The nanobody covers a largely hydrophobic stretch of β-strand, with its neighboring loops, on the transcriptional regulatory protein SrrA from Lachnospiraceae. All structures and binding effects here are predictions, obtained by evaluating computer-modelled interfaces, and none is measured.

The target sequence, which may be a single domain of the protein: MISILNFLKEGDTIFIFGSLVIDLKCRKVQIASRQIVLRRKEFDILALLAEHPGWVYTKEQIYQSIWCEEVPVDVDNAVTCQMKQLRKKLGENPKGTPYIETVWGVGYKFSHGM

The starting nanobody: EVQLVESGGGLVQPGGSLRLSCAASGRTIGVSYMGWFRQAPGKGRELVASINTSDGSTYYPDSVEGRFTISRDNAKRMVYLQMNSLRAEDTAVYYCAAMYEGGDMLIANYWGQGTQVTVSS

Backbone model:
Amino acid sequence: MISILNFLKEGDTIFIFGSLVIDLKCRKVQIASRQIVLRRKEFDILALLAEHPGWVYTKEQIYQSIWCEEVPVDVDNAVTCQMKQLRKKLGENPKGTPYIETVWGVGYKFSHGM
Amino acid sequence: EVQLVESGGGLVQPGGSLRLSCAASGRTIGVSYMGWFRQAPGKGRELVASINTSDGSTYYPDSVEGRFTISRDNAKRMVYLQMNSLRAEDTAVYYCAAMYEGGDMLIANYWGQGTQVTVSS
């Protein structure tokens, strides 16, 4: 599956959501100029979801996009563990909800709170 | 395609001033903001100033507010960054960027090659 994120990663692009800044080329994330250190898969998940705010991605869709060449083993746990760390590192958006929201029974979405 | 060229970087002592220039050429249709970013070694690019191309309104993060001023000259297609009261933590490569609105976000995807600013005693 080819995502628009992979296409944008070949360019020199930064996504800006108020105080949240995602530097796709440098693979760096900042909130209010404070650098957020993300692991490889954490960053890739954030970039995937943030490209289309409010879109809901299932765990399987996230796994296929991020783990694409890896043999699928325990897809649910792999995605959930990454999301737990990612959500903890990003904290809350301006509305006081997580930047990465769980849509119970469906998946995850990016919510910038603006 | 918009093309951006920065100039004006250099070595300056703490408390000093520099003025950066950004010459814009080519196609600017759809550019919503012009901005200055900086990148210190090992860090991502931090937005330090932006100017709305429609109404001229400006934005600065707290780290530079009161010290940096962005301005533009539309006739010359120039954007400037006046940097005053410089500190060691302002040391970085400074990039001019053209930014577009994409739904709920700004997208900075046209960049100059950067100009080095070094603040040291």
């Amino acid at each position: 599956m080819i995502s628009i994120l992979n296409f944008l990663k070949e360019g020199d692009t930064i996504f800006i959501f108020g105080s949240l800044v995602i530097d796709l080329k440098c693979r760096k994330v900042q909130i209010a100029s404070r650098q957020i250190v993300l692991r490889r898969k954490e960053f890739d998940i954030l970039a995937l979801l943030a490209e289309h705010p409010g879109w809901v991605y299932t765990k399987e869709q996230i796994y296929q996009s991020i783990w694409c060449e890896e043999v699928p083993v325990d897809v649910d746990n792999a995605v959930t563990c990454q999301m737990k760390q990612l959500r903890k590192k990003l904290g809350e958006n301006p509305k006081g909800t997580p930047y990465i929201e769980t849509v119970w029974g469906v998946g995850y979405k990016f919510s910038h709170g603006m | 395609e918009v093309q951006l060229v920065e100039s004006g970087g250099g070595l300056v002592q703490p408390g000093g001033s520099l003025r950066l220039s950004c010459a814009a050429s080519g196609r600017t249709i759809g550019v919503s903001y012009m901005g200055w970013f900086r990148q210190a070694p090992g860090k991502g690019r931090e937005l330090v100033a932006s100017i709305n191309t429609s109404d001229g309104s400006t934005y600065y993060p707290d780290s530079v507010e009161g010290r940096f001023t962005i301005s533009r000259d539309n006739a010359k297609r120039m954007v400037y960054l006046q940097m005053n009261s410089l500190r060691a933590e302002d040391t970085a490569v400074y990039y001019c960027a053209a930014m577009y609105e994409g739904g709920d976000m700004l997208i900075a995807n046209y960049w100059g090659q950067g100009t080095q600013v070094t603040v040291s005693s």

Residues are numbered sequentially along each chain, not by an antibody scheme. The binder's CDR3 runs alongside the target's strand from Ile14 to Phe17, pairing with it through backbone hydrogen bonds. From the binder's framework, Phe37 rests on the target's Ile14 and Ile16, Arg45 forms salt bridges with the target's Asp12 and Asp23, and Trp111 lies against the target's Asp12 and Ile14. Each mutant is made from the baseline, the best design so far, and compared with it.

What happens when p.Met99Lys puts a positive charge near the start of CDR3? It is strongly disfavored by the calculation. The binder's Met99 only grazes the target's Ile16, yet with lysine no reliable binding pose emerges. Methionine may help support the loop, or a charge may be costly so near a hydrophobic surface. The starting design remains the baseline.

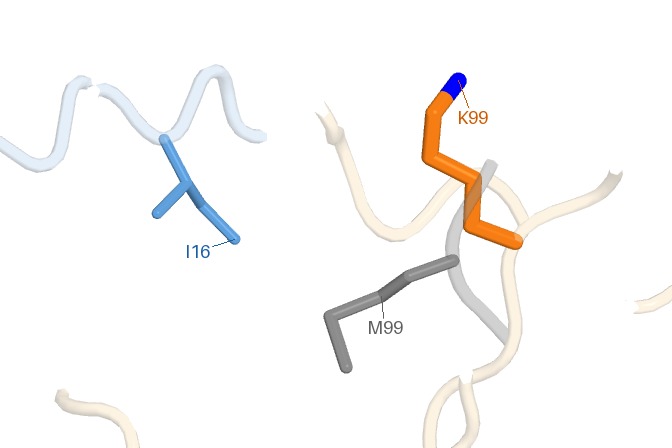
Close-up of p.Met99Lys, laid onto the earlier pose near the target's Ile16, with the old side chain gray, the new one orange and the target's residues blue. Throughout, dashed lines are the polar contacts of just the one model drawn; a bond that most other predictions lack is treated as absent in the text.

How does p.Leu106Asp, in the middle of CDR3, fare? The calculation strongly disfavors it. The binder's Leu106 pairs its backbone with the target's Ile16 and rests its side chain on the same residue, whereas the aspartate mutant has no dependable pose. A carboxylate is probably a poor substitute for leucine against a hydrocarbon side chain.

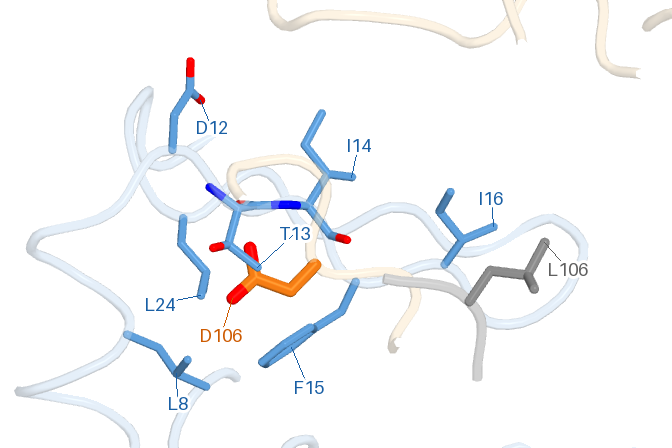
p.Leu106Asp laid onto the earlier pose, with target residues including Ile14, Phe15 and Ile16.

And what of an aromatic ring in the same place, p.Leu106Tyr? This mutant is also heavily disfavored. The model can no longer place the binder with confidence, so nothing can be said to succeed leucine's contact with the target's Ile16. Tyrosine is uncharged, which suggests that size or shape matters here too.

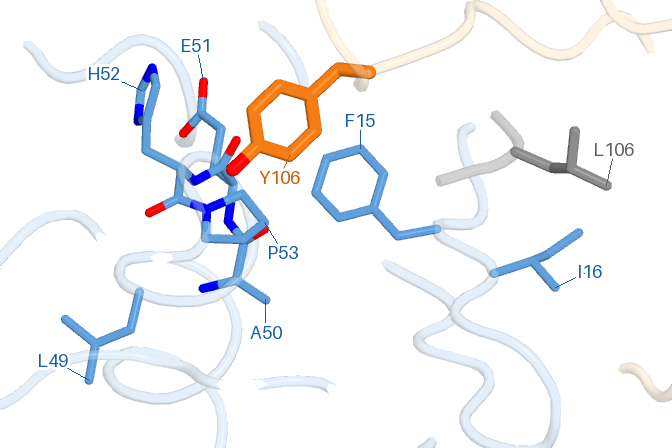
p.Leu106Tyr laid onto the earlier pose, with target residues including Phe15, Ile16 and Ala50.

What does p.Ile107Val do, one step along the loop? The calculation is indifferent to it, and the baseline keeps isoleucine. The binder's Val107 leans on the target's Phe15 just as Ile107 does. Both side chains are hydrophobic and branch at the β-carbon, a shape well suited to strands, and isoleucine's extra carbon appears dispensable.

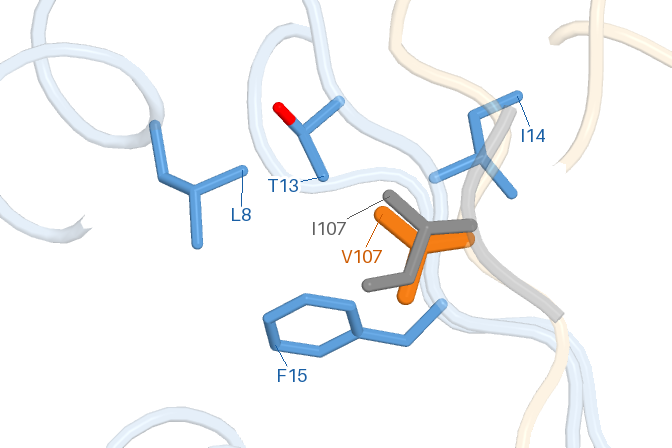
p.Ile107Val beside the target's Leu8, Thr13, Ile14 and Phe15.

What follows from removing a side chain altogether with p.Leu106Gly? The replacement is disfavored by a wide margin. Glycine could in principle keep the backbone hydrogen bonding to the target's Ile16, but no trustworthy pose is found. The likely costs are the lost hydrophobic contact and a floppier backbone just where the two chains pair.

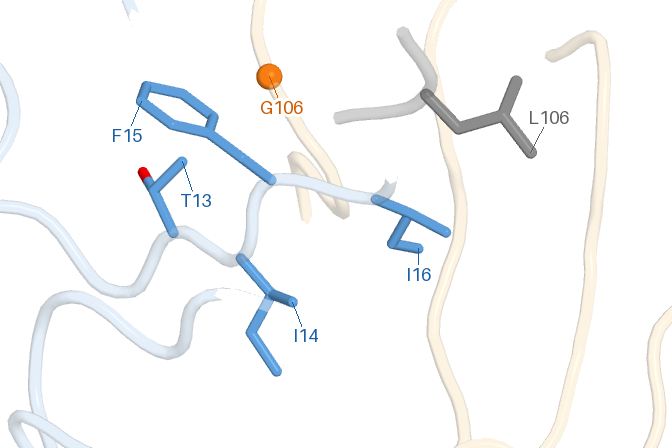
p.Leu106Gly laid onto the earlier pose, with the target's Thr13 through Ile16.

How does the calculation treat p.Ile107Phe? It strongly disfavors the mutant. A ring might seem a natural partner for the target's Phe15, which the binder's Ile107 touches, but the complex loses any well-defined arrangement. Hydrophobicity alone is apparently insufficient, and the ring may be too bulky or wrongly shaped.

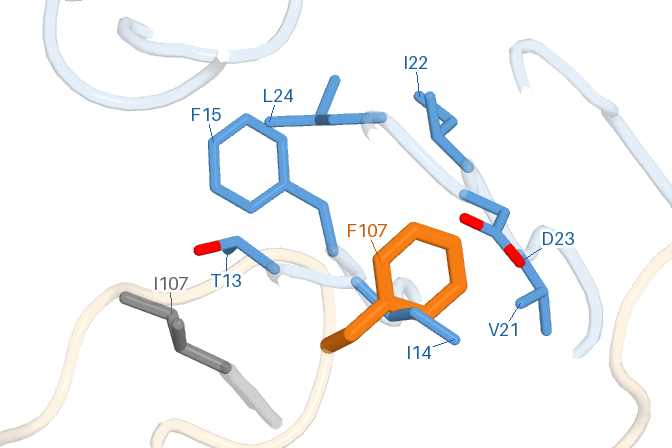
p.Ile107Phe laid onto the earlier pose, with target residues including Phe15, Val21 and Leu24.

What about p.Met105Leu, which exchanges one hydrophobic CDR3 residue for another? It is sharply disfavored. The binder's Met105 lies against the target's Phe15 and Phe17, while leucine leaves the binding mode uncertain. Methionine's flexible, unbranched chain and polarizable sulfur often sit well against aromatic rings, and a forked side chain may be unable to imitate that fit.

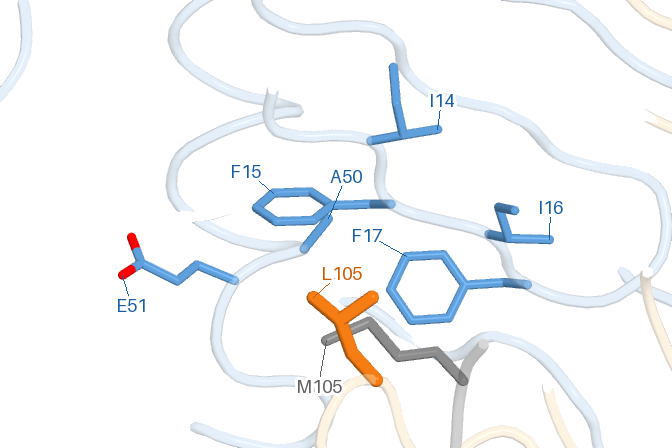
p.Met105Leu with target residues including Phe15, Ile16 and Phe17.

Where does p.Asp104Tyr leave the design? The calculation rates it about level with the baseline, so it is not kept. The binder's Asp104 both touches and hydrogen-bonds to the target's His112, and tyrosine keeps the touch without the bond. Either the bond is worth little or the ring makes up for it.

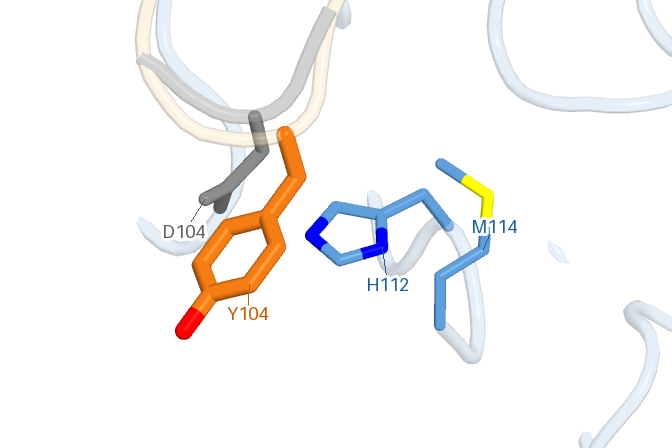
p.Asp104Tyr with the target's His112 and Met114.

What comes of two CDR3 replacements together, p.Ile107Trp + p.Asn109Arg? The pair is strongly disfavored by the calculation. In the baseline, Ile107 meets the target's Phe15 and Asn109 meets the target's Thr13, but the mutant has no credible pose. Trouble from the bulky tryptophan would agree with the phenylalanine result, although the two replacements cannot be judged separately.

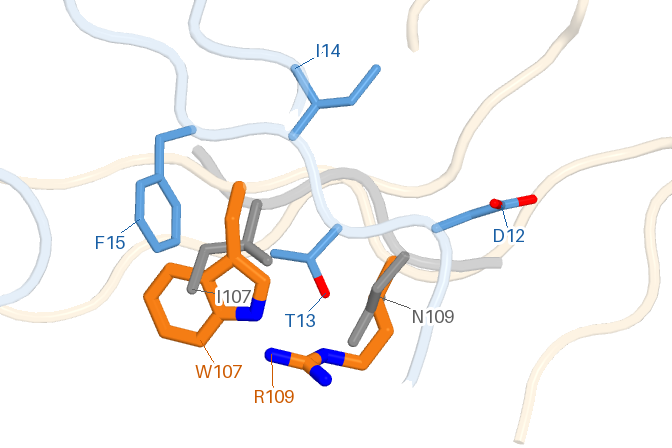
p.Ile107Trp + p.Asn109Arg with the target's Asp12 through Phe15.

How does the neighboring pair p.Asp104Gly + p.Met105Arg turn out? The calculation disfavors it heavily. The binder gives up the aspartate that bonds to the target's His112 and the methionine that covers the target's Phe15 and Phe17, and it no longer docks convincingly. A charge on that hydrophobic patch and a looser backbone are both plausible causes, and this mutant does not distinguish them.

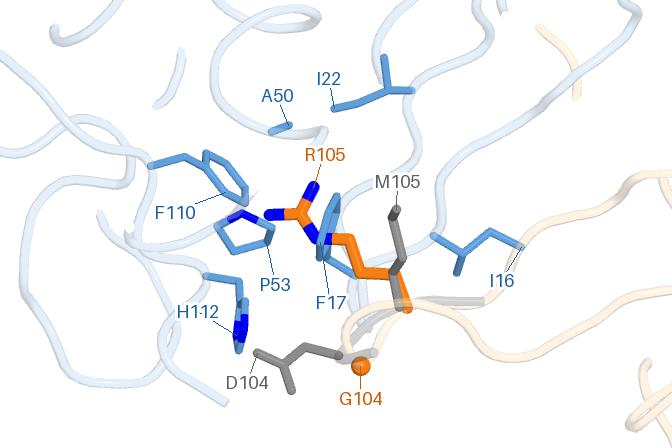
p.Asp104Gly + p.Met105Arg laid onto the earlier pose, with target residues including Phe17, Ala50 and His112.

What is the effect of p.Asp104Val? It is favored by the calculation and becomes the new baseline. The binder's Val104 stays in contact with the target's His112 without aspartate's hydrogen bond, so that bond is evidently not required. A compact nonpolar group may be cheaper to bury than a carboxylate, or may steady the loop. The contacts alone do not explain why valine gains where tyrosine only draws level.

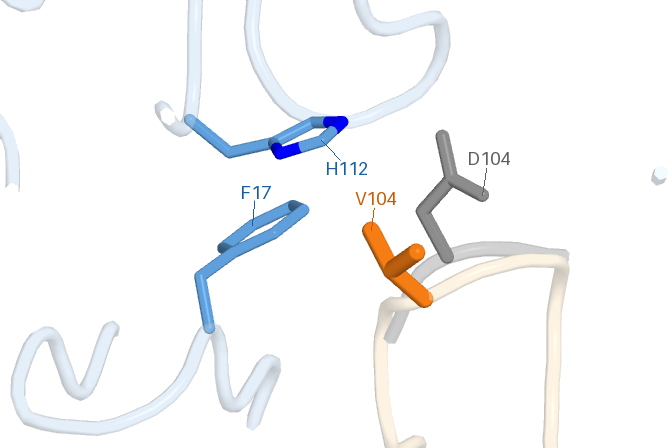
p.Asp104Val with the target's Phe17 and His112.

With Val104 in place, how does p.Ile107Arg compare? It is strongly disfavored. The binder's Ile107 sits on the target's Phe15, and with arginine the model settles on no reliable pose. Arginine can stack on aromatic rings, but its length and charge seem ill suited to a spot that has so far accepted only compact, β-branched residues.

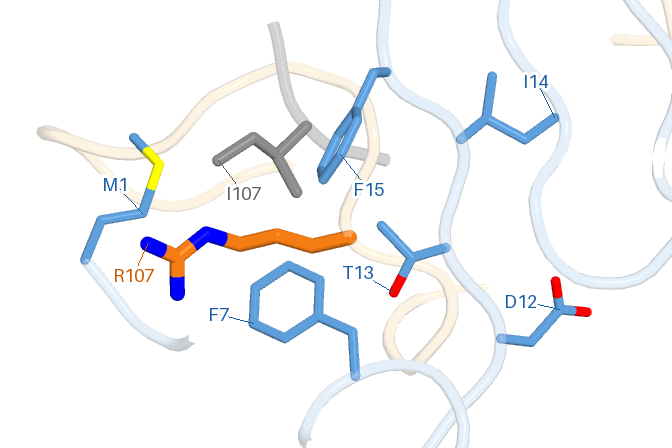
p.Ile107Arg laid onto the earlier pose, with target residues including Phe7, Asp12 and Phe15.

What does the calculation make of p.Leu106Phe? It disfavors this replacement by a large margin. Leucine's backbone pairing and side-chain contact with the target's Ile16 give way to an unresolved binding mode. Since phenylalanine lacks tyrosine's hydroxyl and fares similarly, polarity is unlikely to be the whole problem. With aspartate and glycine also disfavored, the position seems to need a medium-sized aliphatic side chain.

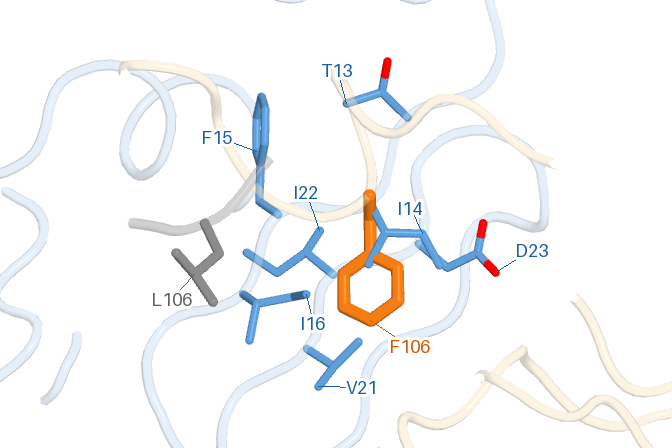
p.Leu106Phe laid onto the earlier pose, with target residues including Ile14, Ile16 and Val21.

How does a switch between isomers, p.Ile107Leu, play out? The mutant is strongly disfavored. The binder adopts a different pose, in which Leu107 touches the target's Leu5 instead of Phe15. Leucine matches isoleucine in size but branches one carbon farther from the backbone. Given that valine is tolerated, β-branching is probably what helps hold this segment in its original place.

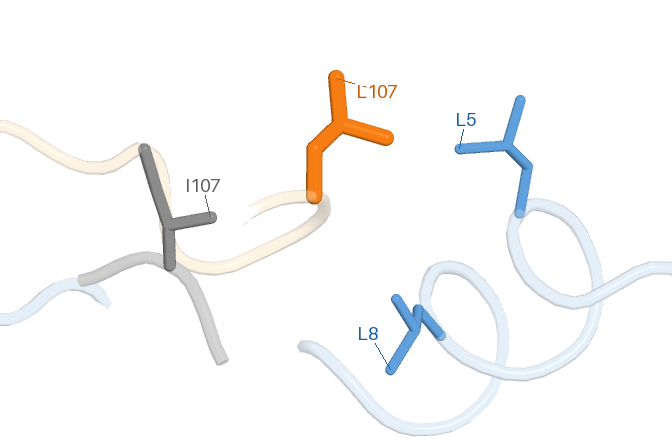
p.Ile107Leu, with the old binder laid onto the new pose, near the target's Leu5 and Leu8.

What happens when p.Ala108Ser adds a hydroxyl in CDR3? The calculation disfavors it severely. The binder's Ala108 pairs its backbone with the target's Ile14, and the serine mutant cannot be positioned with any certainty. Backbone bonding does not itself need alanine, so the contacts leave the result unexplained. One possibility is that the hydroxyl lacks a partner in nonpolar surroundings.

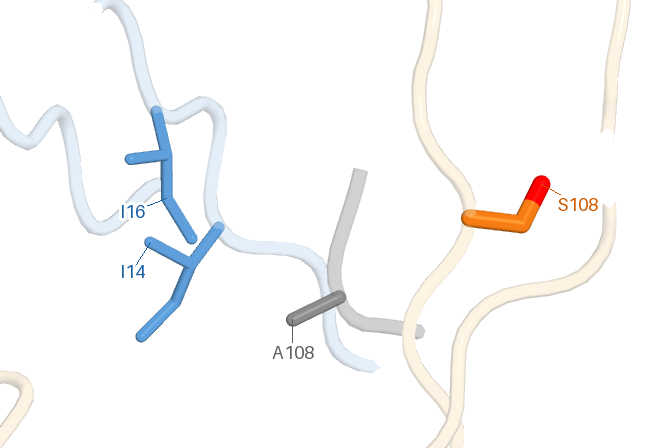
p.Ala108Ser laid onto the earlier pose, with the target's Ile14 and Ile16.

What about changing CDR1 and CDR3 at once, with p.Ile29Ser + p.Val104Gly? This mutant is disfavored, though not drastically, and the baseline stands. The binder's position 29 has no lasting contact with the target as either residue. At position 104, valine's firm contact with the target's His112 fades to glycine's glancing approach to His112 and Phe17. That loss is the more obvious suspect, but this pair alone cannot establish it.

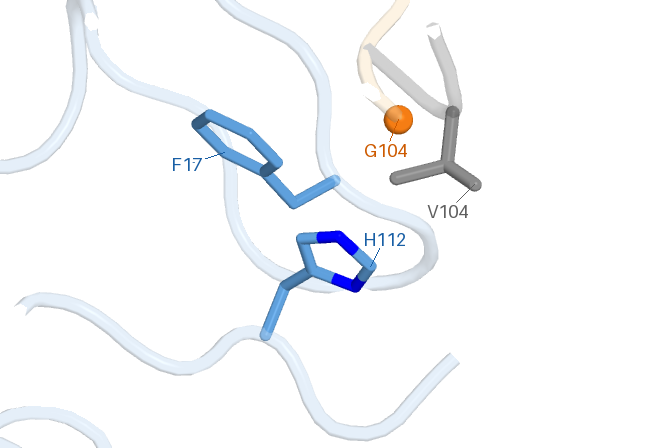
p.Val104Gly with the target's Phe17 and His112.

How does p.Glu101Gln + p.Val104Tyr, both in CDR3, compare? The calculation favors it, and both replacements enter the baseline. The binder's Tyr104 retains contact with the target's His112 and also reaches the target's Met114, while the framework's Trp111 gains a hydrogen bond to the target's Asp12. Position 101 makes no persistent contact before or after, although glutamine removes a negative charge. Tyrosine alone was neutral against aspartate, so the gain cannot simply be credited to the ring. It may come from glutamine or from the combination.

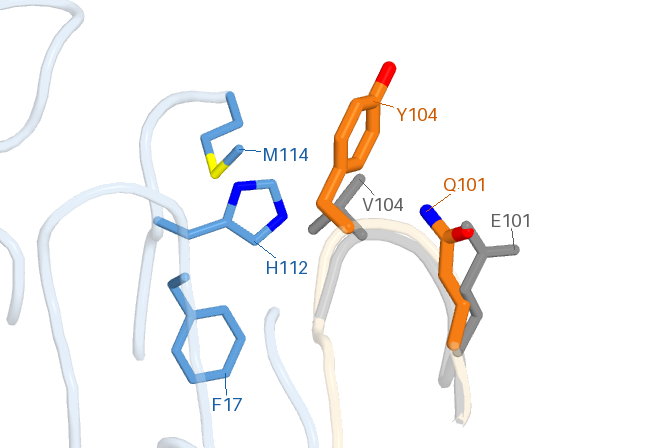
p.Glu101Gln + p.Val104Tyr with the target's Phe17, His112 and Met114.

What does p.Gly102Arg do in this part of CDR3? It is favored by the calculation and is carried into the baseline. The binder's Gly102 has no stable contact with the target, whereas arginine hydrogen-bonds to the backbone of the target's Glu51. That residue lies at the end of a helix, where exposed carbonyl oxygens commonly welcome a positively charged donor. The long side chain probably helps by adding a polar anchor beside the hydrophobic patch.

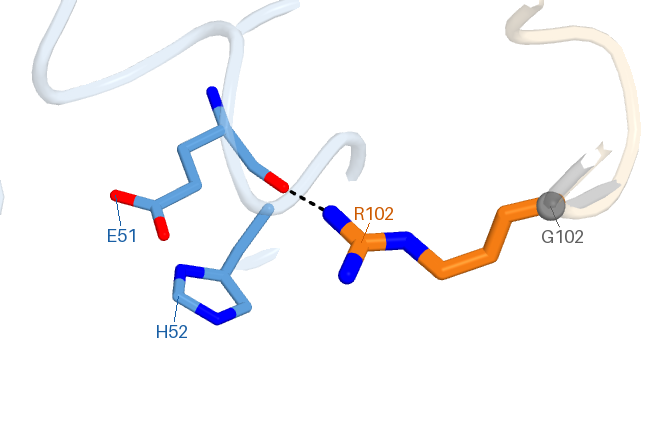
p.Gly102Arg with the target's Glu51 and His52.

And how does p.Ile29Ser fare by itself? The calculation neither favors nor disfavors it, and the baseline keeps isoleucine. Neither residue at this CDR1 position engages the target consistently. This points to Gly104 as the cause of the earlier setback with p.Ile29Ser + p.Val104Gly, although the surrounding sequence has since changed.

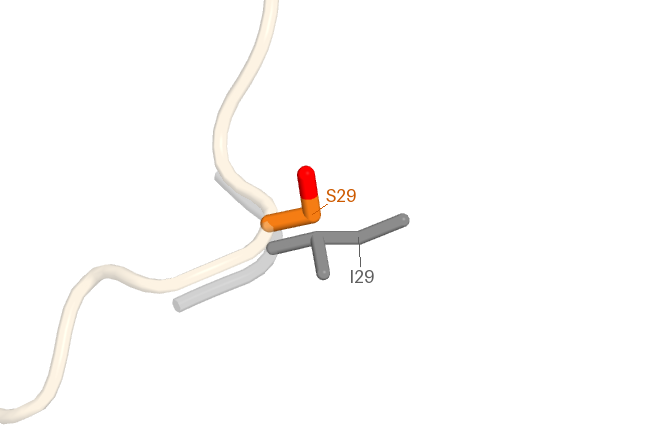
p.Ile29Ser, with no target residue close enough to be drawn.

The best design overall carries p.Glu101Gln + p.Gly102Arg + p.Asp104Tyr. The calculation strongly favors it over the starting nanobody, and its interface is predicted with confidence.

Its sequence: EVQLVESGGGLVQPGGSLRLSCAASGRTIGVSYMGWFRQAPGKGRELVASINTSDGSTYYPDSVEGRFTISRDNAKRMVYLQMNSLRAEDTAVYYCAAMYQRGYMLIANYWGQGTQVTVSS

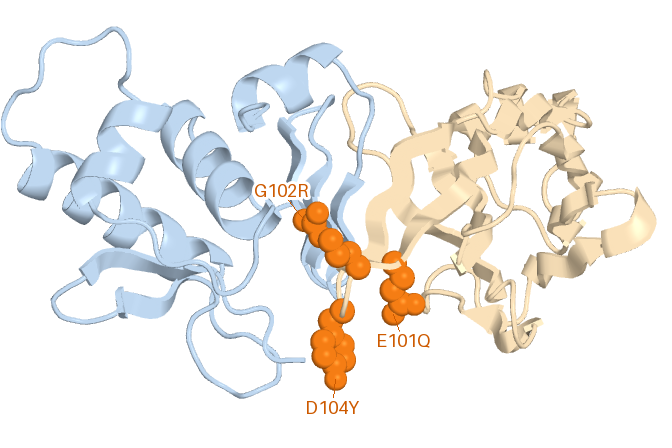
The whole final complex, with the target pale blue, the binder pale orange and the side chains that differ from the start as orange spheres.

For this target, the predictions favor a CDR3 that pairs with the strand from Ile14 to Phe17 and matches its side chains closely. The binder's core consists of a flexible Met105 against the target's Phe15 and Phe17, an aliphatic Leu106 against Ile16, a β-branched isoleucine or valine at 107 against Phe15, and a small Ala108 paired with Ile14. The binder's Phe37, Arg45 and Trp111 complete the modelled interface around the target's Asp12, Ile14, Ile16 and Asp23, though none of them is varied here.

The predicted gains lie just before that core. They favor a long, positive hydrogen-bond donor at binder position 102, reaching the backbone of the target's Glu51, and an uncharged side chain at 104 against the target's His112, either valine or, together with Gln101, tyrosine. They argue against lysine at 99, aromatic rings or the tested charges at 106 and 107, and glycine at 106 and probably 104. Even the conservative-looking choices of leucine at 105 or 107 and serine at 108 are best avoided, because the modelled core appears to depend on shape as much as on hydrophobicity.